# Reading a nanobody's interface with glutaredoxin

The starting design is a nanobody modelled against glutaredoxin, with its CDR2 loop resting on target helices and CDR3 reaching across neighbouring loops. Every structure and binding outcome here is computed, with no measurement behind it.

Target sequence: MSFLRTASKTDIKSNDVVLFMKGTPDAPMCGFSRATVQIMQVQGVDFDTKVNAYNVLEDPELRESIKEYSEWPTIPQVYIKGEFIGGCDILLNMHQSGDLEDLLVKNEIIPPEAEEEK

Starting binder sequence: QVQLQESGGGLVQAGGSLRLSCTASGRTDSIIANGWFRQAPGKEREFVATVLWLIGLTDYADSVKGRFTISRDNAKNTVYLQMNSLKPEDTAVYYCAATLKSGYDDDDDGYYWGQGTQVTVSS

Numbering is sequential along each chain, without an antibody scheme. In CDR2, binder L52 lies against target A35, and binder L57 against target Q38 and V42. In CDR3, binder T99 rests on target G31 and F32, binder Y111 hydrogen-bonds to target R34, and binder D106 forms salt bridges with target K22, R63 and K67.

Each candidate makes swaps in the best design so far and is compared with it.

## Candidate 1

Q: Do L54Y in CDR2 and Y104W in CDR3 render the binder less effective?

A: Yes, predicted binding is weaker. Binder Y54 adds contact with target L92, but binder W104, lacking tyrosine's hydroxyl, loses the hydrogen bond to target K22. That loss may contribute, though neither swap is isolated.

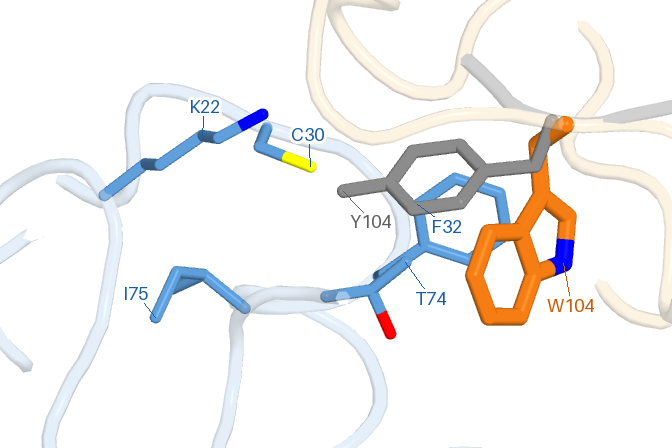
Y104W near target K22, F32 and T74, with the old side chain gray, the new one orange and target residues blue. Here and below, any dashes link polar atoms that lie close in one sampled model; the text counts only contacts that most of the models share.

## Candidate 2

Q: Would L57S in CDR2 leave the binder binding any differently?

A: Yes, far more strongly in the model, and the swap is kept. Serine only grazes target Q38 and V42, where leucine packed, while binder I32, L52 and Y104 gain contacts with target L92, Q38 and P73, respectively. Removing bulk may let the binder settle better.

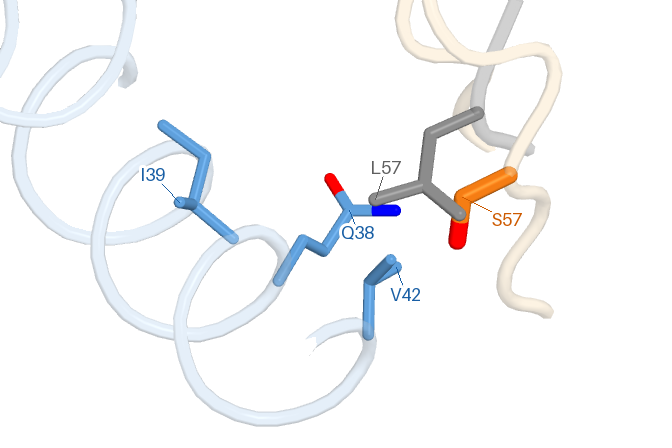
L57S beside target Q38, I39 and V42.

## Candidate 3

Q: Imagine a version differing only by D59N in CDR2. How would its affinity compare?

A: Predicted affinity is lower. The neutral asparagine sits more closely against target Q38, while binder Y104 loses contact with target P73. These small shifts do not clearly explain the decline.

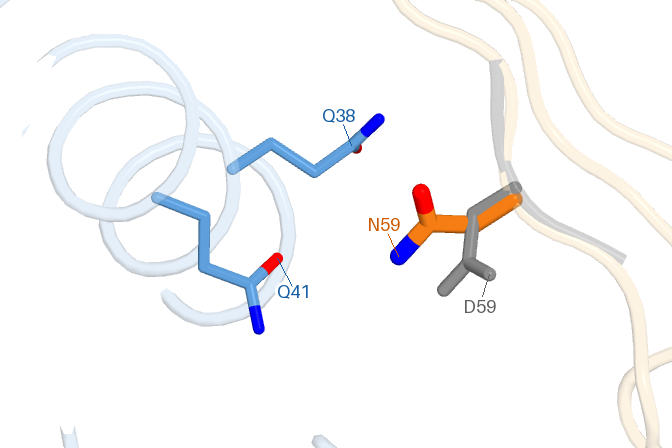
D59N beside target Q38 and Q41.

## Candidate 4

Q: Which direction does binding move with I32G, S57V and S102L, one in each CDR?

A: Sharply downward in the prediction, with no reliable placement of the binder. Glycine removes the side chain that met target L92, valine returns bulk near target Q38, and leucine replaces a serine against target F32. Any of these could be responsible.

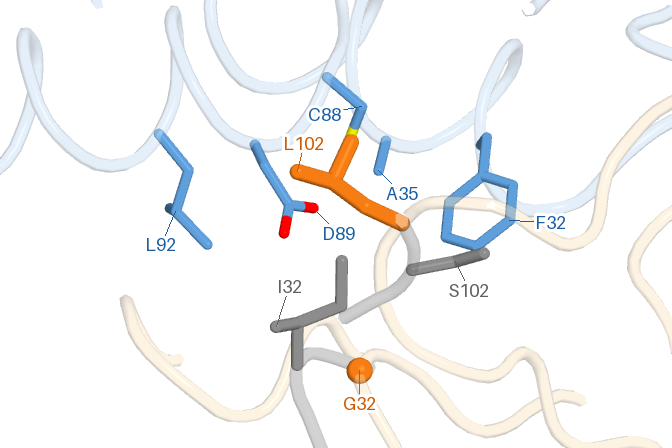
S102L and I32G near target F32, D89 and L92.

## Candidate 5

Q: Can A33M in CDR1 and K101R in CDR3 be regarded as beneficial?

A: Yes, they are predicted to help, and both are kept. Methionine reaches target G31, R34 and A35, where alanine had no steady contact. Lysine merely rested against target D89; arginine's broad, charged tip forms a salt bridge there and hydrogen-bonds to target N93. Binder T50 also gains a hydrogen bond to target Q38. Either swap could supply the benefit.

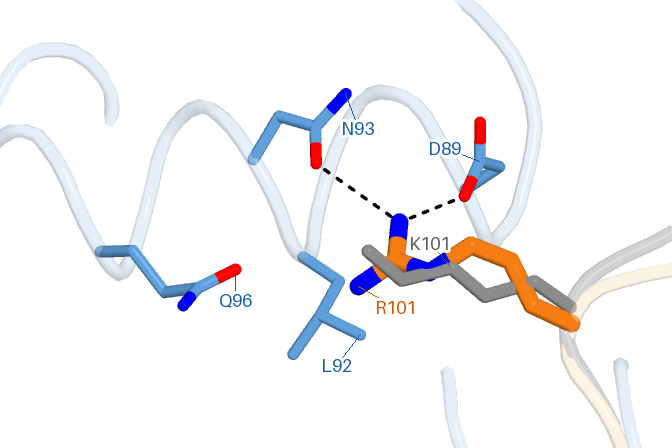
K101R among target D89, L92 and N93.

## Candidate 6

Q: Would a variant with T50S and L52F in CDR2, plus L100T and D106K in CDR3, be preferred?

A: No, the best design so far is predicted to bind far better, and the variant finds no dependable pose. D106K puts positive charge where aspartate paired with target R63 and K67, so repulsion is plausible. Phenylalanine might also crowd target A35 and Q38.

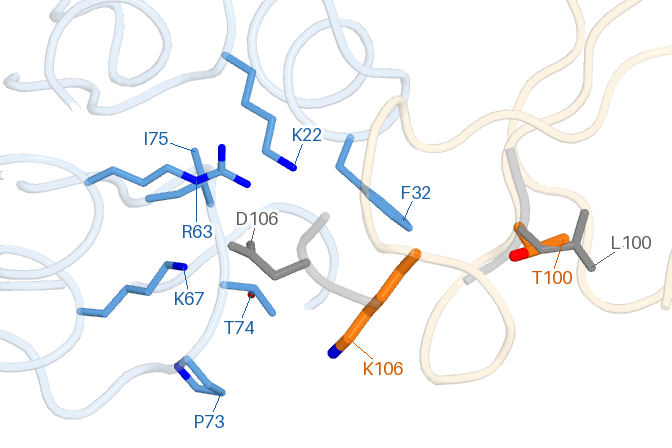
D106K and L100T laid onto the earlier design's pose, near target F32, R63 and K67.

## Candidate 7

Q: Do N34M in CDR1 and L52I in CDR2 make the binder less effective?

A: No, it is predicted to be about equally effective, and neither is kept. Binder position 34 has no steady target contact either way. Isoleucine holds onto target A35 and Q38 but leaves I39, and binder R101 loses its salt bridge, apparently at little net cost.

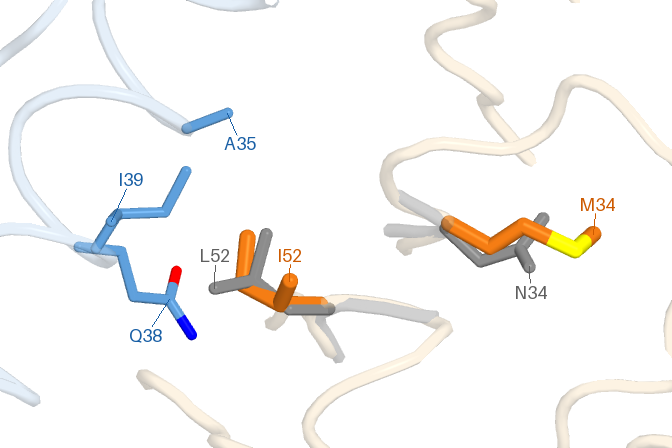
L52I and N34M, with target A35, Q38 and I39.

## Candidate 8

Q: Would L100V and Y111L in CDR3 change how strongly the binder binds?

A: Yes, predicted binding is far weaker. Binder position 100 only brushes target F32 either way. Binder L111 still covers target C30 and G31 but cannot reproduce tyrosine's hydrogen bond to target R34, making it the likelier cause. Hydrogen bonds to target N93 and K22 also disappear.

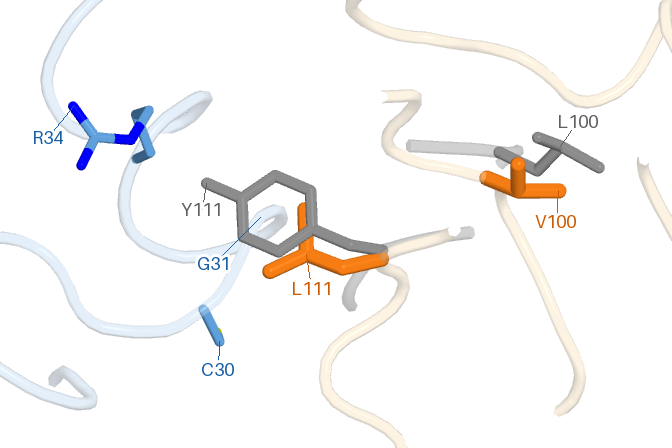
Y111L and L100V, with target C30, G31 and R34.

## Candidate 9

Q: Imagine adding T58P and D59S in CDR2, with D106E and Y111D in CDR3. How would affinity compare?

A: It is predicted to be much lower. The CDR2 positions had little contact to lose. Binder E106 keeps its charge yet loses aspartate's salt bridges and hydrogen bonds, suggesting that length matters. Binder D111 bonds to the backbone of target G31 but gives up tyrosine's packing and its link to target R34.

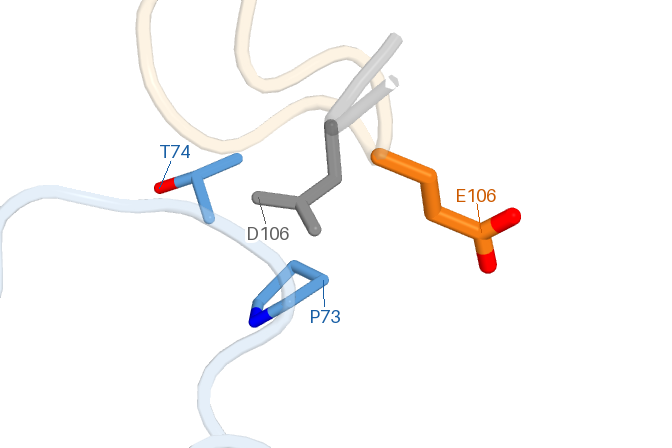
D106E near target P73 and T74, with the old binder laid onto the new pose.

## Candidate 10

Q: Which way does binding move with L52I in CDR2 and T99V in CDR3?

A: It stays roughly flat in the model, so neither is kept. Isoleucine again retains target A35 and Q38. Valine, similar in shape to threonine, still lies against target G31 and F32, suggesting that the hydroxyl is dispensable.

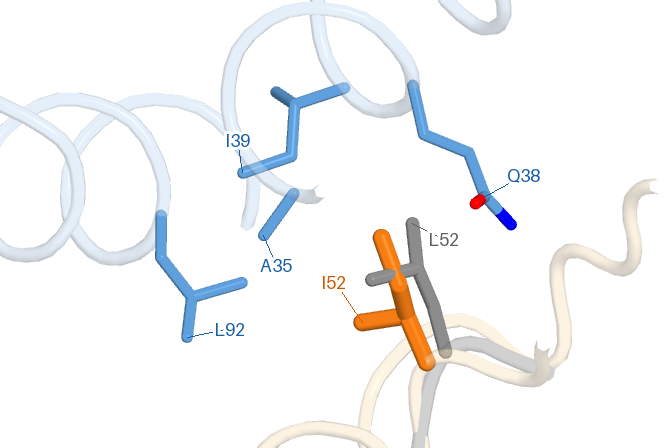
L52I beside target A35, Q38 and I39.

## Candidate 11

Q: Are I32L, L52I, L54S and S102Y, spread over all three CDRs, beneficial?

A: Yes, predicted binding improves, and all are kept. Binder L32 preserves contact with target L92, and binder I52 behaves as before. Binder S54 eases away from target Q96, while binder Y102 just reaches target D89, whose backbone gains a hydrogen bond from binder R101. No single swap can be credited.

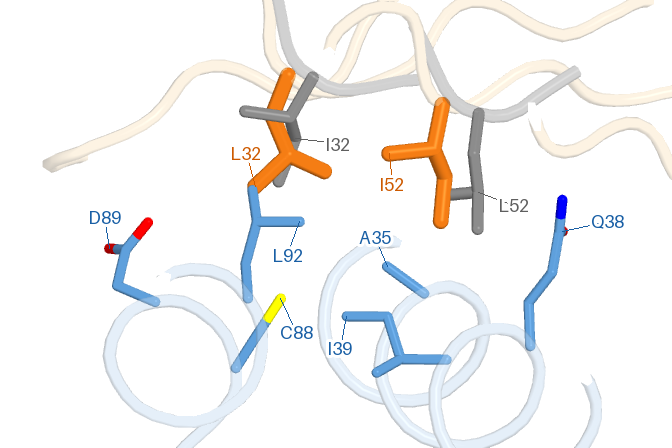
L52I and I32L near target A35, Q38 and L92.

## Candidate 12

Q: Would the variant with I52S in CDR2, plus T99N and D109I in CDR3, be preferred?

A: No, its predicted binding is far poorer, and its pose is uncertain. Serine removes hydrophobic bulk beside target A35, and asparagine brings a polar amide to target F32. Binder D109 bonded to target G31 through its backbone, which isoleucine could disturb indirectly. The cause remains unresolved.

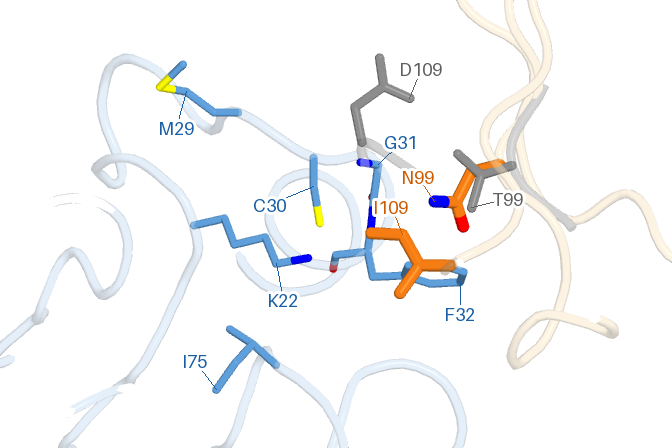
T99N and D109I laid onto the earlier design's pose, near target C30, G31 and F32.

## Candidate 13

Q: Does T99S in CDR3 render the binder less effective?

A: Yes, according to the prediction. Without threonine's methyl group, serine loses target F32 and only skims G31. Binder L32 shifts from target L92 to F32. Since valine was tolerated, a small branched side chain seems to suit this spot.

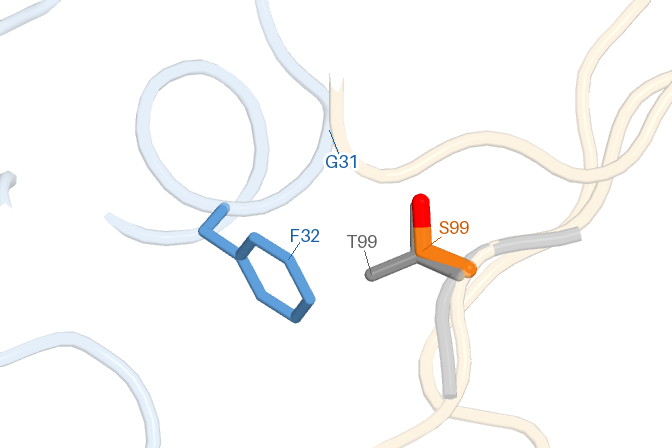
T99S beside target G31 and F32.

## Candidate 14

Q: Would T50V and S54H in CDR2, with G103E and D108Y in CDR3, alter binding?

A: Yes, modelled binding weakens. Binder V50 rests against target R34 but cannot hydrogen-bond to target Q38, and binder H54 makes little contact. Binder E103 and Y108 both meet target F32, but position 108 loses its backbone bond to target K22. The lost bonds may outweigh the added packing.

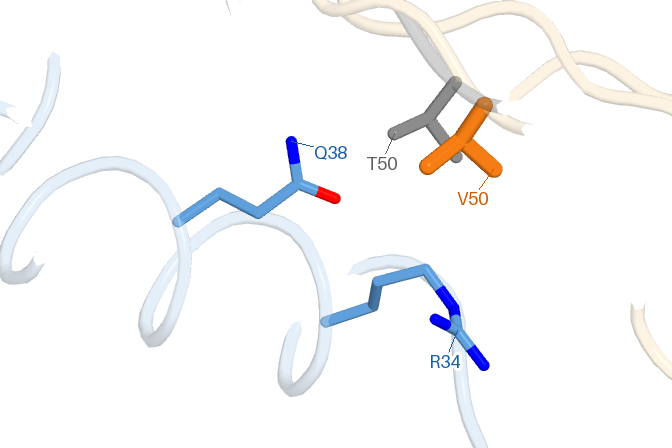
T50V beside target R34 and Q38.

## Candidate 15

Q: Imagine a version differing only by T50Y in CDR2. How would its affinity compare?

A: Predicted affinity is far lower. Tyrosine packs against and hydrogen-bonds to both target R34 and Q38. However, binder M33 loses target A35, and binder R101 loses its bond to the backbone of target D89. The large ring may gain local contacts by displacing the rest of the interface.

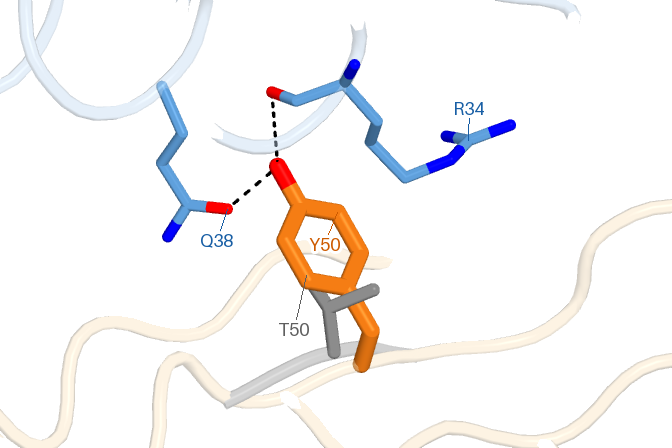
T50Y beside target R34 and Q38.

## Candidate 16

Q: Which direction does binding move with D59N in CDR2, plus G103D and D108G in CDR3?

A: Upward in the prediction, and all are kept. Binder N59 stays against target Q38, binder D103 gains contact with target F32, and binder G108 preserves the backbone bond to target K22. Binder Y102 also hydrogen-bonds to target N93. D59N alone was unfavorable earlier, so its companions or the changed background may explain the gain.

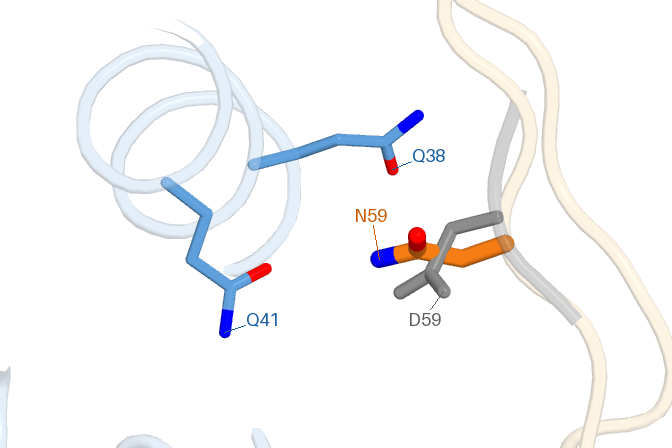
D59N next to target Q38 and Q41.

## Candidate 17

Q: Can T58A in CDR2, with Y104H, D107G and G110A in CDR3, be considered beneficial?

A: No, the set is predicted to be detrimental. Binder positions 58 and 107 remain peripheral. Binder A110 gains packing on target F32, but the smaller H104 ring largely loses target T74. That loss, or altered loop flexibility from moving a glycine, could contribute.

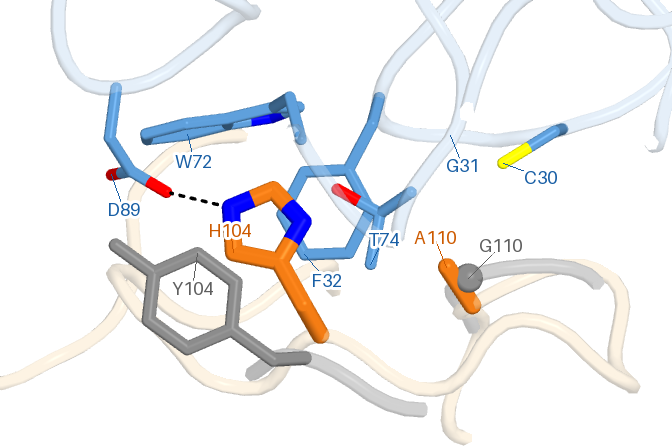
G110A and Y104H near target G31, F32 and T74.

## Candidate 18

Q: Would a variant with L100Y, R101E and G108W in CDR3 be preferred?

A: No, the best design so far is predicted to bind better. Binder Y100 hardly engages, and binder W108 adds contact with target F32. Binder E101 brings negative charge toward target D89, and both it and binder Y102 lose their bonds to target D89 and N93. The charge reversal is the likeliest cause.

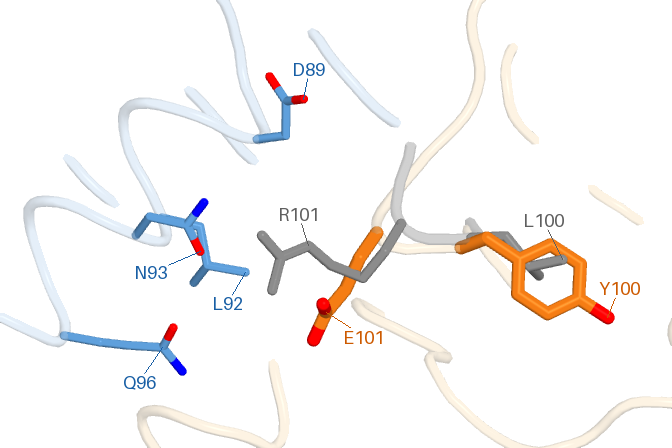
R101E and L100Y, with target D89, L92 and N93.

## What this target wants

Candidate 16 is best overall, predicted to bind far better than the start, with a confidently modelled interface. It carries I32L, A33M, L52I, L54S, L57S, D59N, K101R, S102Y, G103D and D108G.

Final binder sequence: QVQLQESGGGLVQAGGSLRLSCTASGRTDSILMNGWFRQAPGKEREFVATVIWSIGSTNYADSVKGRFTISRDNAKNTVYLQMNSLKPEDTAVYYCAATLRYDYDDDGDGYYWGQGTQVTVSS

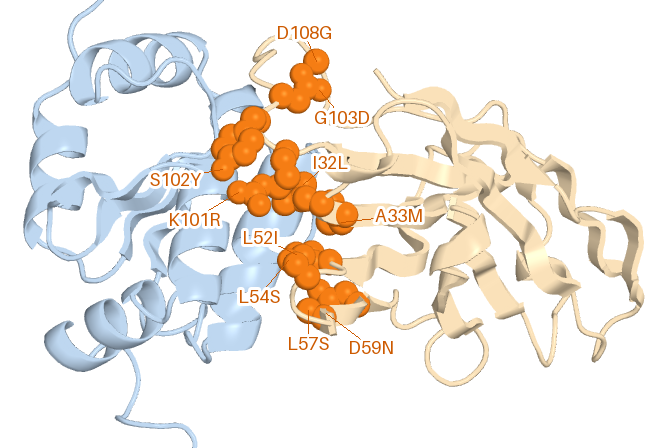
The final complex, with the target pale blue, the binder pale orange and side chains that differ from the start as orange spheres.

The predictions favor compact side chains along the target helix bearing R34, A35 and Q38: binder S57 and T50 for hydrogen bonds, and leucine or isoleucine at 52 for packing. Binder M33 reaches the same helix, while an aliphatic residue at binder position 32 covers target L92.

In CDR3, they favor threonine or valine at 99 against target F32, arginine at 101 for target D89 and N93, tyrosine at 104 over target T74, aspartate at 106 for target K22, R63 and K67, and tyrosine at 111 for target R34. Most of these preferences are inferred from combined swaps.

Single swaps argue against leucine at binder position 57, tyrosine at 50 and serine at 99. Combined swaps caution against reversing the charge at 101 or 106, lengthening 106, or removing the tyrosine at 111. Added contacts seem to help only when the rest of the interface stays in place.